Side-chain changes in a minibinder against an ABM domain-containing protein

The binder covers a surface where helices meet strands on an ABM domain-containing protein from Actinomycetota. The helical part mixes nonpolar and charged side chains, while the strands present a tyrosine, two aspartates and accessible backbone groups.

Target sequence: MLIIAGTLRIEKPATEEVLEACRKMMKATHEESGCIDYVFSVDPIDPTVIHVYERWENDESLQAHFSAPHMEPFRSSMASWGVYDQDILKFQIGSTDKLR

Starting minibinder, 94 residues: SEPAEVKSLLERIVAYAEAGDPEALEEGFATLFHLYTISLDQGGKLRTFPAYVEKMLREHGFSEEERRVALAAARKFIARRRALRKKHGIKRDQ

Predicted complex (target, then binder):
């Protein structure tokens, strides 16, 4: 199991166009085999920060995601957001326990 | 096809760099920077965005002058993002 997590920073507060692009990408990605979680969230304190949280069953599912047809429209939208920082990490997860 | 789309993007970047159109360059480089980050995710070895831009321009047959102009613009693009990161207290480089 893999976690992809981190932040994107954009020059101006996230617009409705940004949020709509995120919603479309989330809905499409949830249809992919091996997608457990796929979330974009605007930071509630700083609306120029977007948190990224993904869970994938395995590396194969993540690699297939990079080739998914909904990736290209999303990349095209992101090019207009003024992203100036991407701090995204991949975590290999050995075990998971419920905290609550 | 994906190769034709990349070549078209590079052609636009060179044209915008030659014309001195910074707003059009910003979007073109943002698109190309996303392709660069994907290449790194897939095991790519190029450690800087300008090195990636140089490789892509060479592979698609752009002239030395075209590459020089586009690389100067690519360095400005990265410098601007570095300045934005510094302005917001971010110490990481990209």
């Amino acid at each position: 199991m893999l976690i992809i997590a981190g932040t994107l920073r954009i020059e101006k507060p996230a617009t409705e166009e940004v949020l709509e692009a995120c919603r479309k990408m989330m809905k499409a990605t949830h249809e992919e085999s091996g997608c457990i979680d796929y979330v974009f969230s605007v930071d509630p304190i700083d609306p120029t920060v977007i948190h990224v949280y993904e869970r994938w069953e395995n590396d194969e599912s993540l690699q297939a995601h990079f080739s998914a047809p909904h990736m290209e429209p999303f990349r095209s939208s992101m090019a207009s957001w003024g992203v100036y920082d991407q701090d995204i990490l991949k975590f290999q997860i050995g075990s998971t326990d419920k905290l609550r | 096809s994906e190769p034709a789309e990349v070549k078209s993007l590079l052609e636009r970047i060179v044209a915008y760099a030659e014309a001195g159109d910074p707003e059009a360059l910003e979007e073109g480089f943002a698109t190309l920077f996303h392709l660069y980050t994907i290449s790194l995710d897939q095991g790519g070895k190029l450690r800087t965005f300008p090195a990636y831009v140089e490789k892509m321009l060479r592979e698609h047959g752009f002239s030395e002058e075209e590459r020089r102009v586009a690389l100067a613009a690519a360095r400005k693009f990265i410098a601007r993002r570095r300045a934005l990161r510094k302005k917001h207290g971010i110490k990481r480089d990209q």

None of these binders has been made or tested; all structures and outcomes are computed. Each variant is built on and compared with the baseline, meaning the best design so far.

Ile90Asn/Arg92Val changes the binder's C-terminal loop. Ile90 rests against target Arg9 and Asp85, while Arg92 forms salt bridges with target Asp85 and Asp87, close to the like charge of Arg9. The pair is expected to weaken binding greatly. No reliable bound arrangement emerges. Lost packing and lost charge pairing are both plausible causes, and this variant cannot separate them.

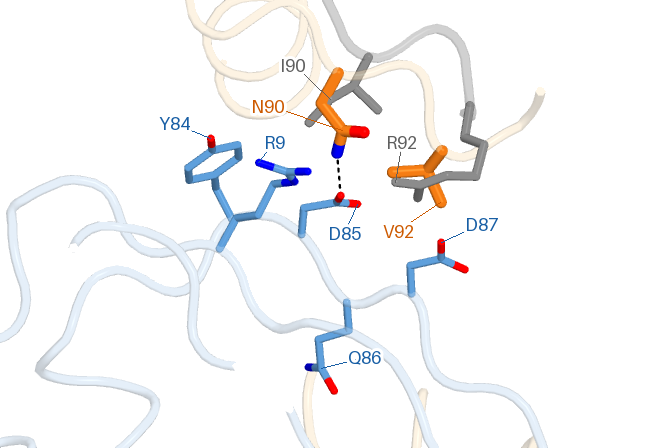
Ile90Asn/Arg92Val near target Arg9, Asp85 and Asp87, with old side chains in gray, new ones in orange and target residues in blue. Only one of the repeated predictions is pictured each time, with dashes for its possible hydrogen bonds; the discussion ignores those that don't recur across predictions.

Leu84Lys/Arg85Glu alters binder helix 4. Leu84 lies against target Glu11 and Tyr84; Arg85 contacts target Tyr84 and Asp85 and hydrogen-bonds to the tyrosine's backbone. This variant is predicted to bind far less tightly than the baseline, and its placement is uncertain. Lysine may cover the aromatic ring poorly, and glutamate may repel Asp85, but neither mutation is examined alone.

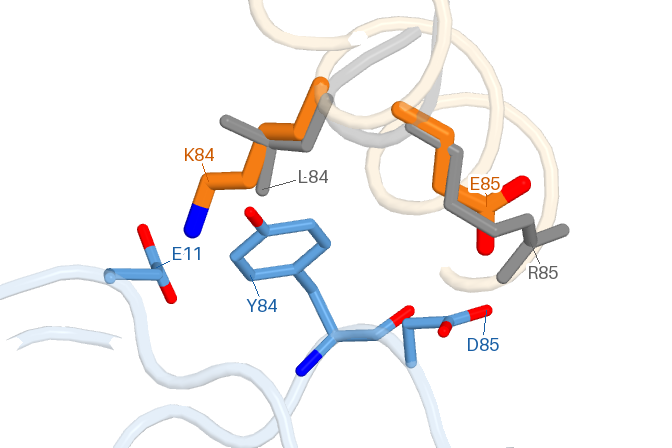
Leu84Lys/Arg85Glu overlaid on the baseline pose, with target Glu11, Tyr84 and Asp85.

Arg92Trp puts a large aromatic side chain in place of the loop arginine that pairs with target Asp85 and Asp87. Calculations indicate that it strongly disfavors complex formation. They give no dependable new contacts, but a neutral indole cannot replace either salt bridge, which is a likely cost.

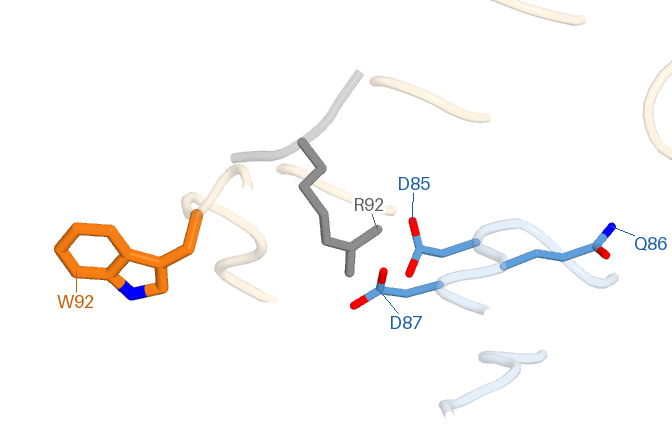
Arg92Trp overlaid on the baseline pose, with target Asp85, Gln86 and Asp87.

Arg92Lys exchanges the group facing those two aspartates for another positive one. The variant is computed to bind much less strongly, and no clear complex is predicted. Charge alone therefore seems insufficient. Arginine's longer reach and broad guanidinium group may serve two carboxylates in a way that lysine's single amine cannot.

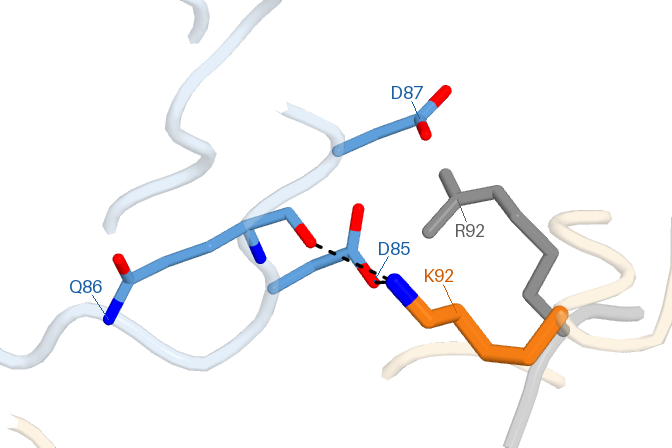
Arg92Lys beside target Asp85, Gln86 and Asp87.

Arg92Tyr offers the same aspartate pair a ring with a hydroxyl group. It is expected to weaken binding sharply. The binder's position on the target is unresolved; presumably one neutral hydrogen-bond donor is a poor substitute for two salt bridges.

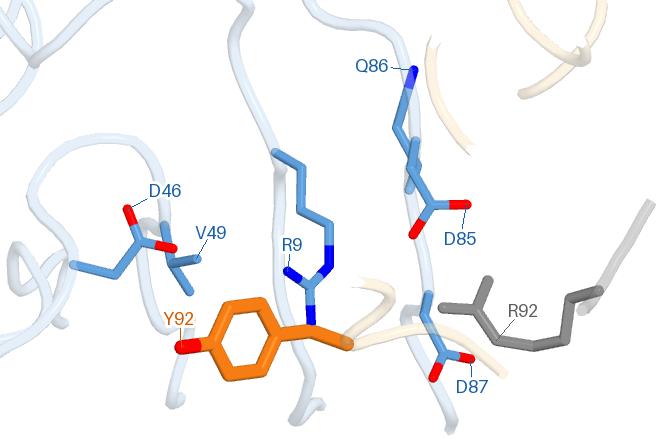
Arg92Tyr overlaid on the baseline pose, with target residues including Arg9, Asp85 and Asp87.

Ala30Lys lengthens a small residue in binder helix 2 that sits against target Ala79. As modelled, the variant should bind less tightly than the baseline. Its contacts cannot be assigned reliably, though a long, charged side chain may be hard to accommodate where two helices approach closely.

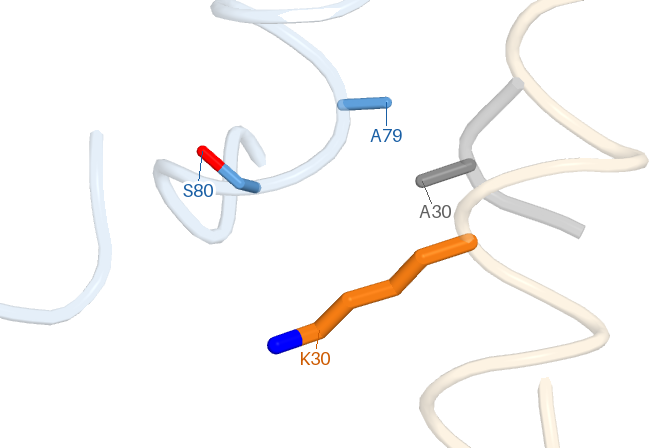
Ala30Lys beside target Ala79 and Ser80.

Arg92Val, now on its own, places a short nonpolar residue where arginine bridges target Asp85 and Asp87. Calculations indicate that it strongly disfavors the complex, with no well-defined bound position. The valine substitution is thus enough for a large predicted loss even with binder Ile90 intact, likely because both salt bridges are forfeited.

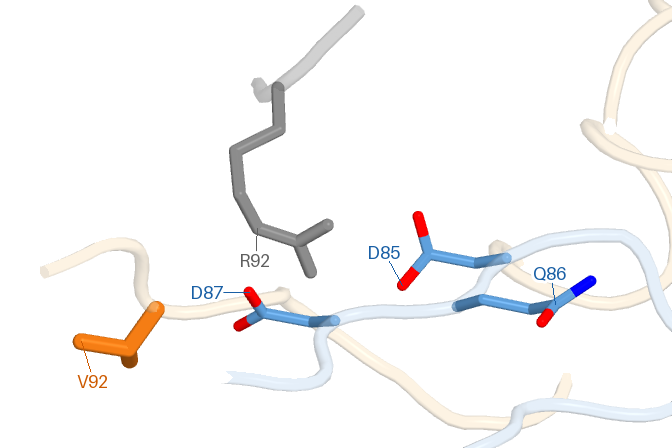
Arg92Val overlaid on the baseline pose, with target Asp85, Gln86 and Asp87.

Glu2Leu replaces an acidic residue in binder helix 1 that has no consistent target contact. The variant is predicted to bind much more strongly, and it becomes the baseline. Leu2 only grazes target Phe66, Ser67 and Arg75. Elsewhere, binder Glu5 gains packing against target Glu72 and a salt bridge to Arg75, and binder Glu27 meets target Ala79. The benefit may come from better seating against the target's helices more than from burial of the leucine itself.

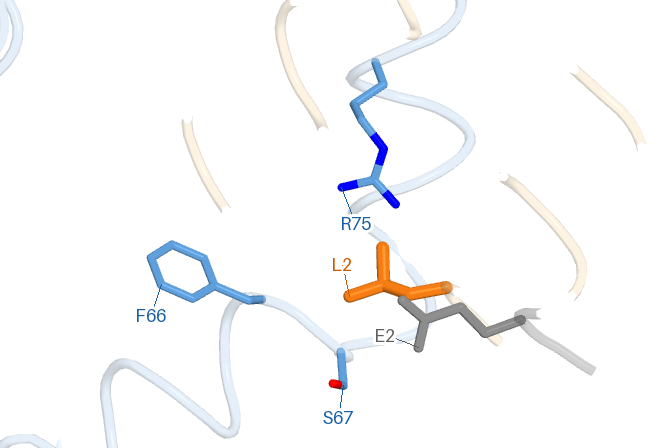
Glu2Leu near target Phe66, Ser67 and Arg75, with the previous binder overlaid on the new pose.

Arg92Lys is next applied with Leu2 present, again changing the partner of target Asp85 and Asp87. It is expected to weaken binding greatly, and the modelled placement is unreliable. The change in helix 1 apparently does not relieve the need for arginine in the loop.

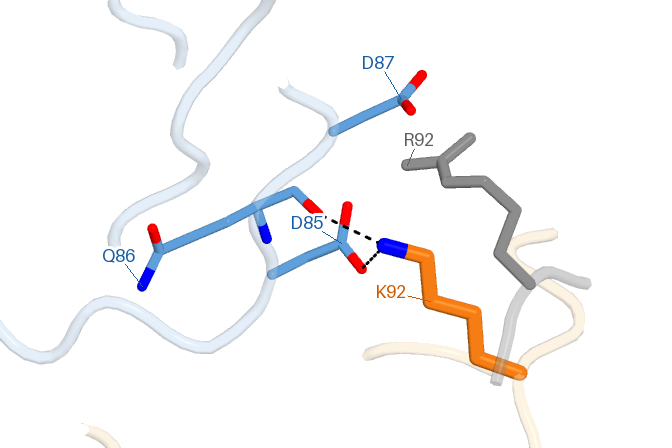
Arg92Lys in the Leu2 design, beside target Asp85, Gln86 and Asp87.

Glu5Tyr changes a helix 1 residue with mixed surroundings: it touches the like-charged target Glu72 and forms a salt bridge with target Arg75. The variant is predicted to bind less tightly than the baseline. Tyr5 still lies against Glu72, and binder His34 gains a hydrogen bond to Arg75, but the salt bridge is gone. That pairing seems worth more than relief from the neighboring negative charge.

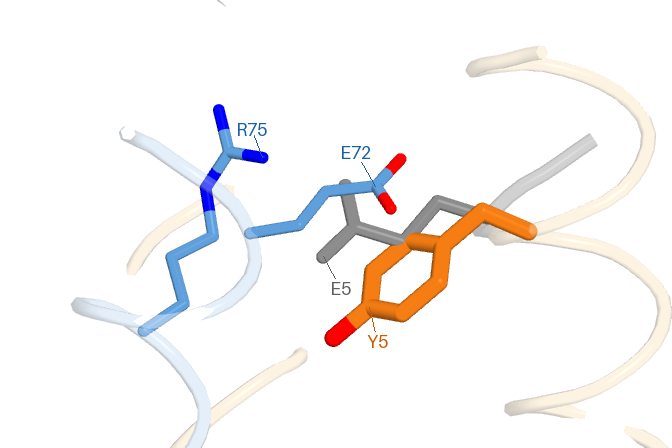
Glu5Tyr beside target Glu72 and Arg75.

Thr31Ser/Arg81Tyr spans two binder helices. Thr31, in helix 2, brushes target Arg75 and Ala79; Arg81, in helix 4, hydrogen-bonds to the backbone of target Val83 and leans on Tyr84. Calculations indicate that the pair disfavors complex formation. Ser31 makes only light contacts, now including target Ser76. Tyr81 packs against Tyr84 and bonds to its backbone instead of that of Val83, while binder Arg85 trades packing for a salt bridge with target Asp85. Losing the Val83 bond may be the cost, although a serine effect cannot be excluded.

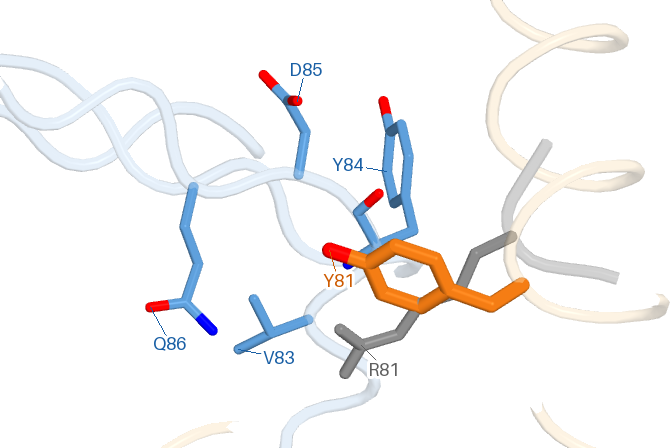
Arg81Tyr beside target Val83, Tyr84, Asp85 and Gln86.

His34Gln/Arg85Leu also involves helices 2 and 4. His34 lies against target Arg75 and Met78, while Arg85 contacts target Tyr84 and Asp85 and bonds to the Tyr84 backbone. The variant is predicted to bind more strongly, and both mutations join the baseline. Gln34 rests against target Arg75 and Ser76, and Leu85 against Asp85. The backbone bond from position 85 disappears, as does a hydrogen bond from binder Gln42 to target Gln63. These contacts do not readily explain the gain, and neither mutation can be credited alone.

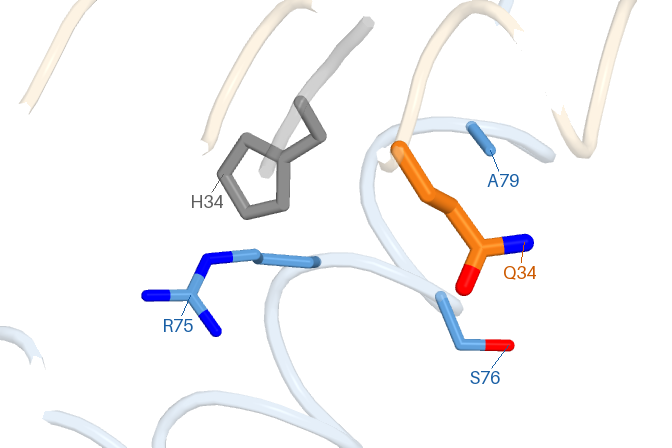
His34Gln near target Arg75, Ser76 and Ala79, with the previous binder overlaid on the new pose.

Ala73Leu enlarges a residue in binder helix 4 that makes no regular contact with the target. It is expected to improve binding and is carried forward. Leu73 also stays off the target, though binder Arg92 is no longer close to the positive target Arg9. An indirect effect on the packing or position of helix 4 is possible, but no direct contact accounts for the result.

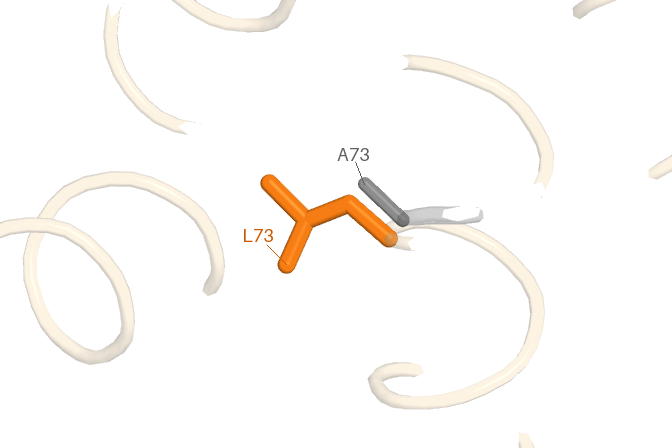
Ala73Leu, with no target residue near enough to be drawn.

Glu5Trp/Ala30Leu adds bulk at two binder sites. Glu5 touches target Glu72 and pairs with Arg75, while Ala30 now only skims target Ala79. As modelled, the variant should bind far less tightly than the baseline. The binder adopts a different pose, with Trp5 against target Phe66, Ser67 and Arg75, and Leu30 against target Ala79 and Val83, making a backbone hydrogen bond to Gln86. These new contacts apparently fail to repay the lost salt bridge and altered fit, though the share of each mutation is unknown.

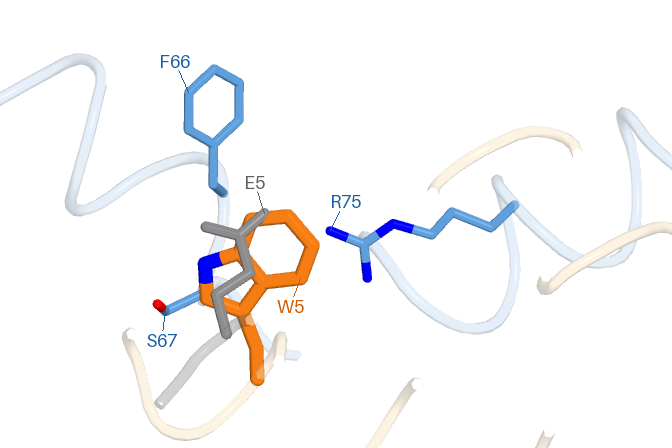
Glu5Trp near target Phe66, Ser67 and Arg75, with the previous binder overlaid on the new pose.

Glu5Phe/Arg92Lys changes both the binder glutamate paired with target Arg75 and the arginine paired with target Asp85 and Asp87. Calculations indicate that it strongly disfavors the complex. Phe5 finds no lasting contact, and Lys92 bridges only Asp85. The binder shifts, and its Phe33 leaves target Met78, Ala79 and Val83. The single bridge fits the idea that lysine cannot serve both aspartates, although Phe5 may also contribute to the loss.

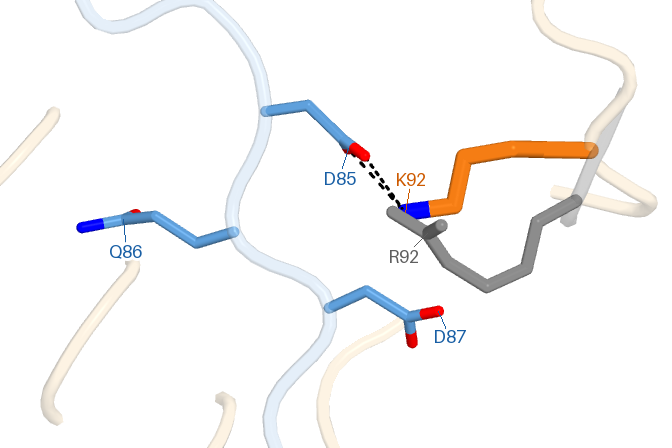
Arg92Lys from the double variant, beside target Asp85, Gln86 and Asp87.

Arg81Gln shortens and neutralizes the helix 4 residue that now hydrogen-bonds to the backbones of target Val83 and Tyr84. The variant is computed to bind much less strongly. Gln81 makes only glancing contact with those residues, and the pose moves: binder Glu27 and Ala30 settle on target Ala79, with Glu27 also meeting Ser80, while binder Phe33 loses its packing against target Met78, Ala79 and Val83. Arginine's backbone bonds likely help hold the whole binder in register.

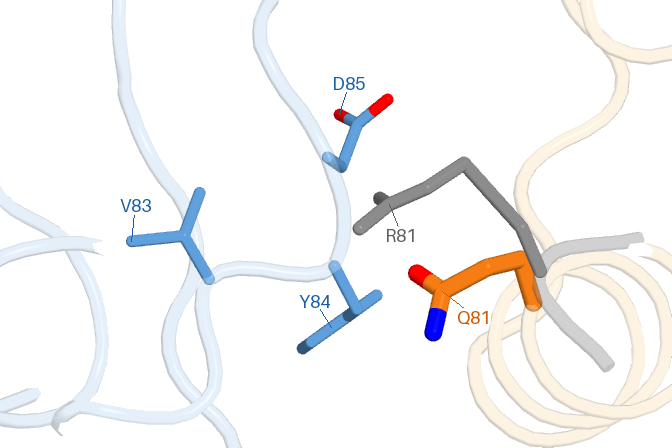
Arg81Gln beside target Val83, Tyr84 and Asp85.

The best design overall carries Glu2Leu/His34Gln/Ala73Leu/Arg85Leu. It is predicted to bind far better than the start, and its interface is modelled with confidence.

Final sequence: SLPAEVKSLLERIVAYAEAGDPEALEEGFATLFQLYTISLDQGGKLRTFPAYVEKMLREHGFSEEERRVALALARKFIARRRALLKKHGIKRDQ

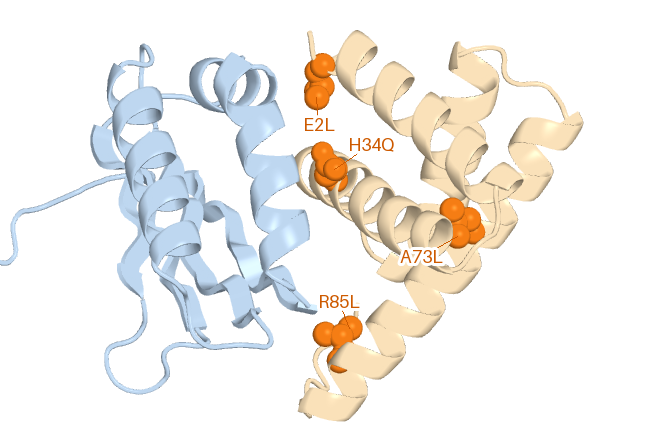
The final complex, with the target in pale blue, the binder in pale orange and side chains that differ from the start as orange spheres.

Along the target's strands, the predictions favor two binder arginines: Arg92 spanning Asp85 and Asp87, and Arg81 reaching the backbone of Val83 and Tyr84. Binder Leu84, Leu85 and His88 cover target Tyr84, and binder Lys87 pairs with target Glu11. On the helical side, binder Glu5 and Asp41 supply acidic partners for target Arg75, with binder Gln34, Thr37 and Ile38 packed around it. Binder Phe33 covers the nonpolar patch of target Met78, Ala79 and Val83. Several of these roles, including those of Phe33 and Asp41, rest on modelled contacts without a mutation to check them.

The predictions also favor leucine at binder positions 2 and 73, despite little or no direct contact, and Gln34 together with Leu85. They argue against replacing either Arg81 or Arg92, even with lysine at 92, against aromatic residues in place of Glu5, against the Lys84/Glu85 pair, and against long side chains at position 30, where alanine appears to suit the close approach to target Ala79.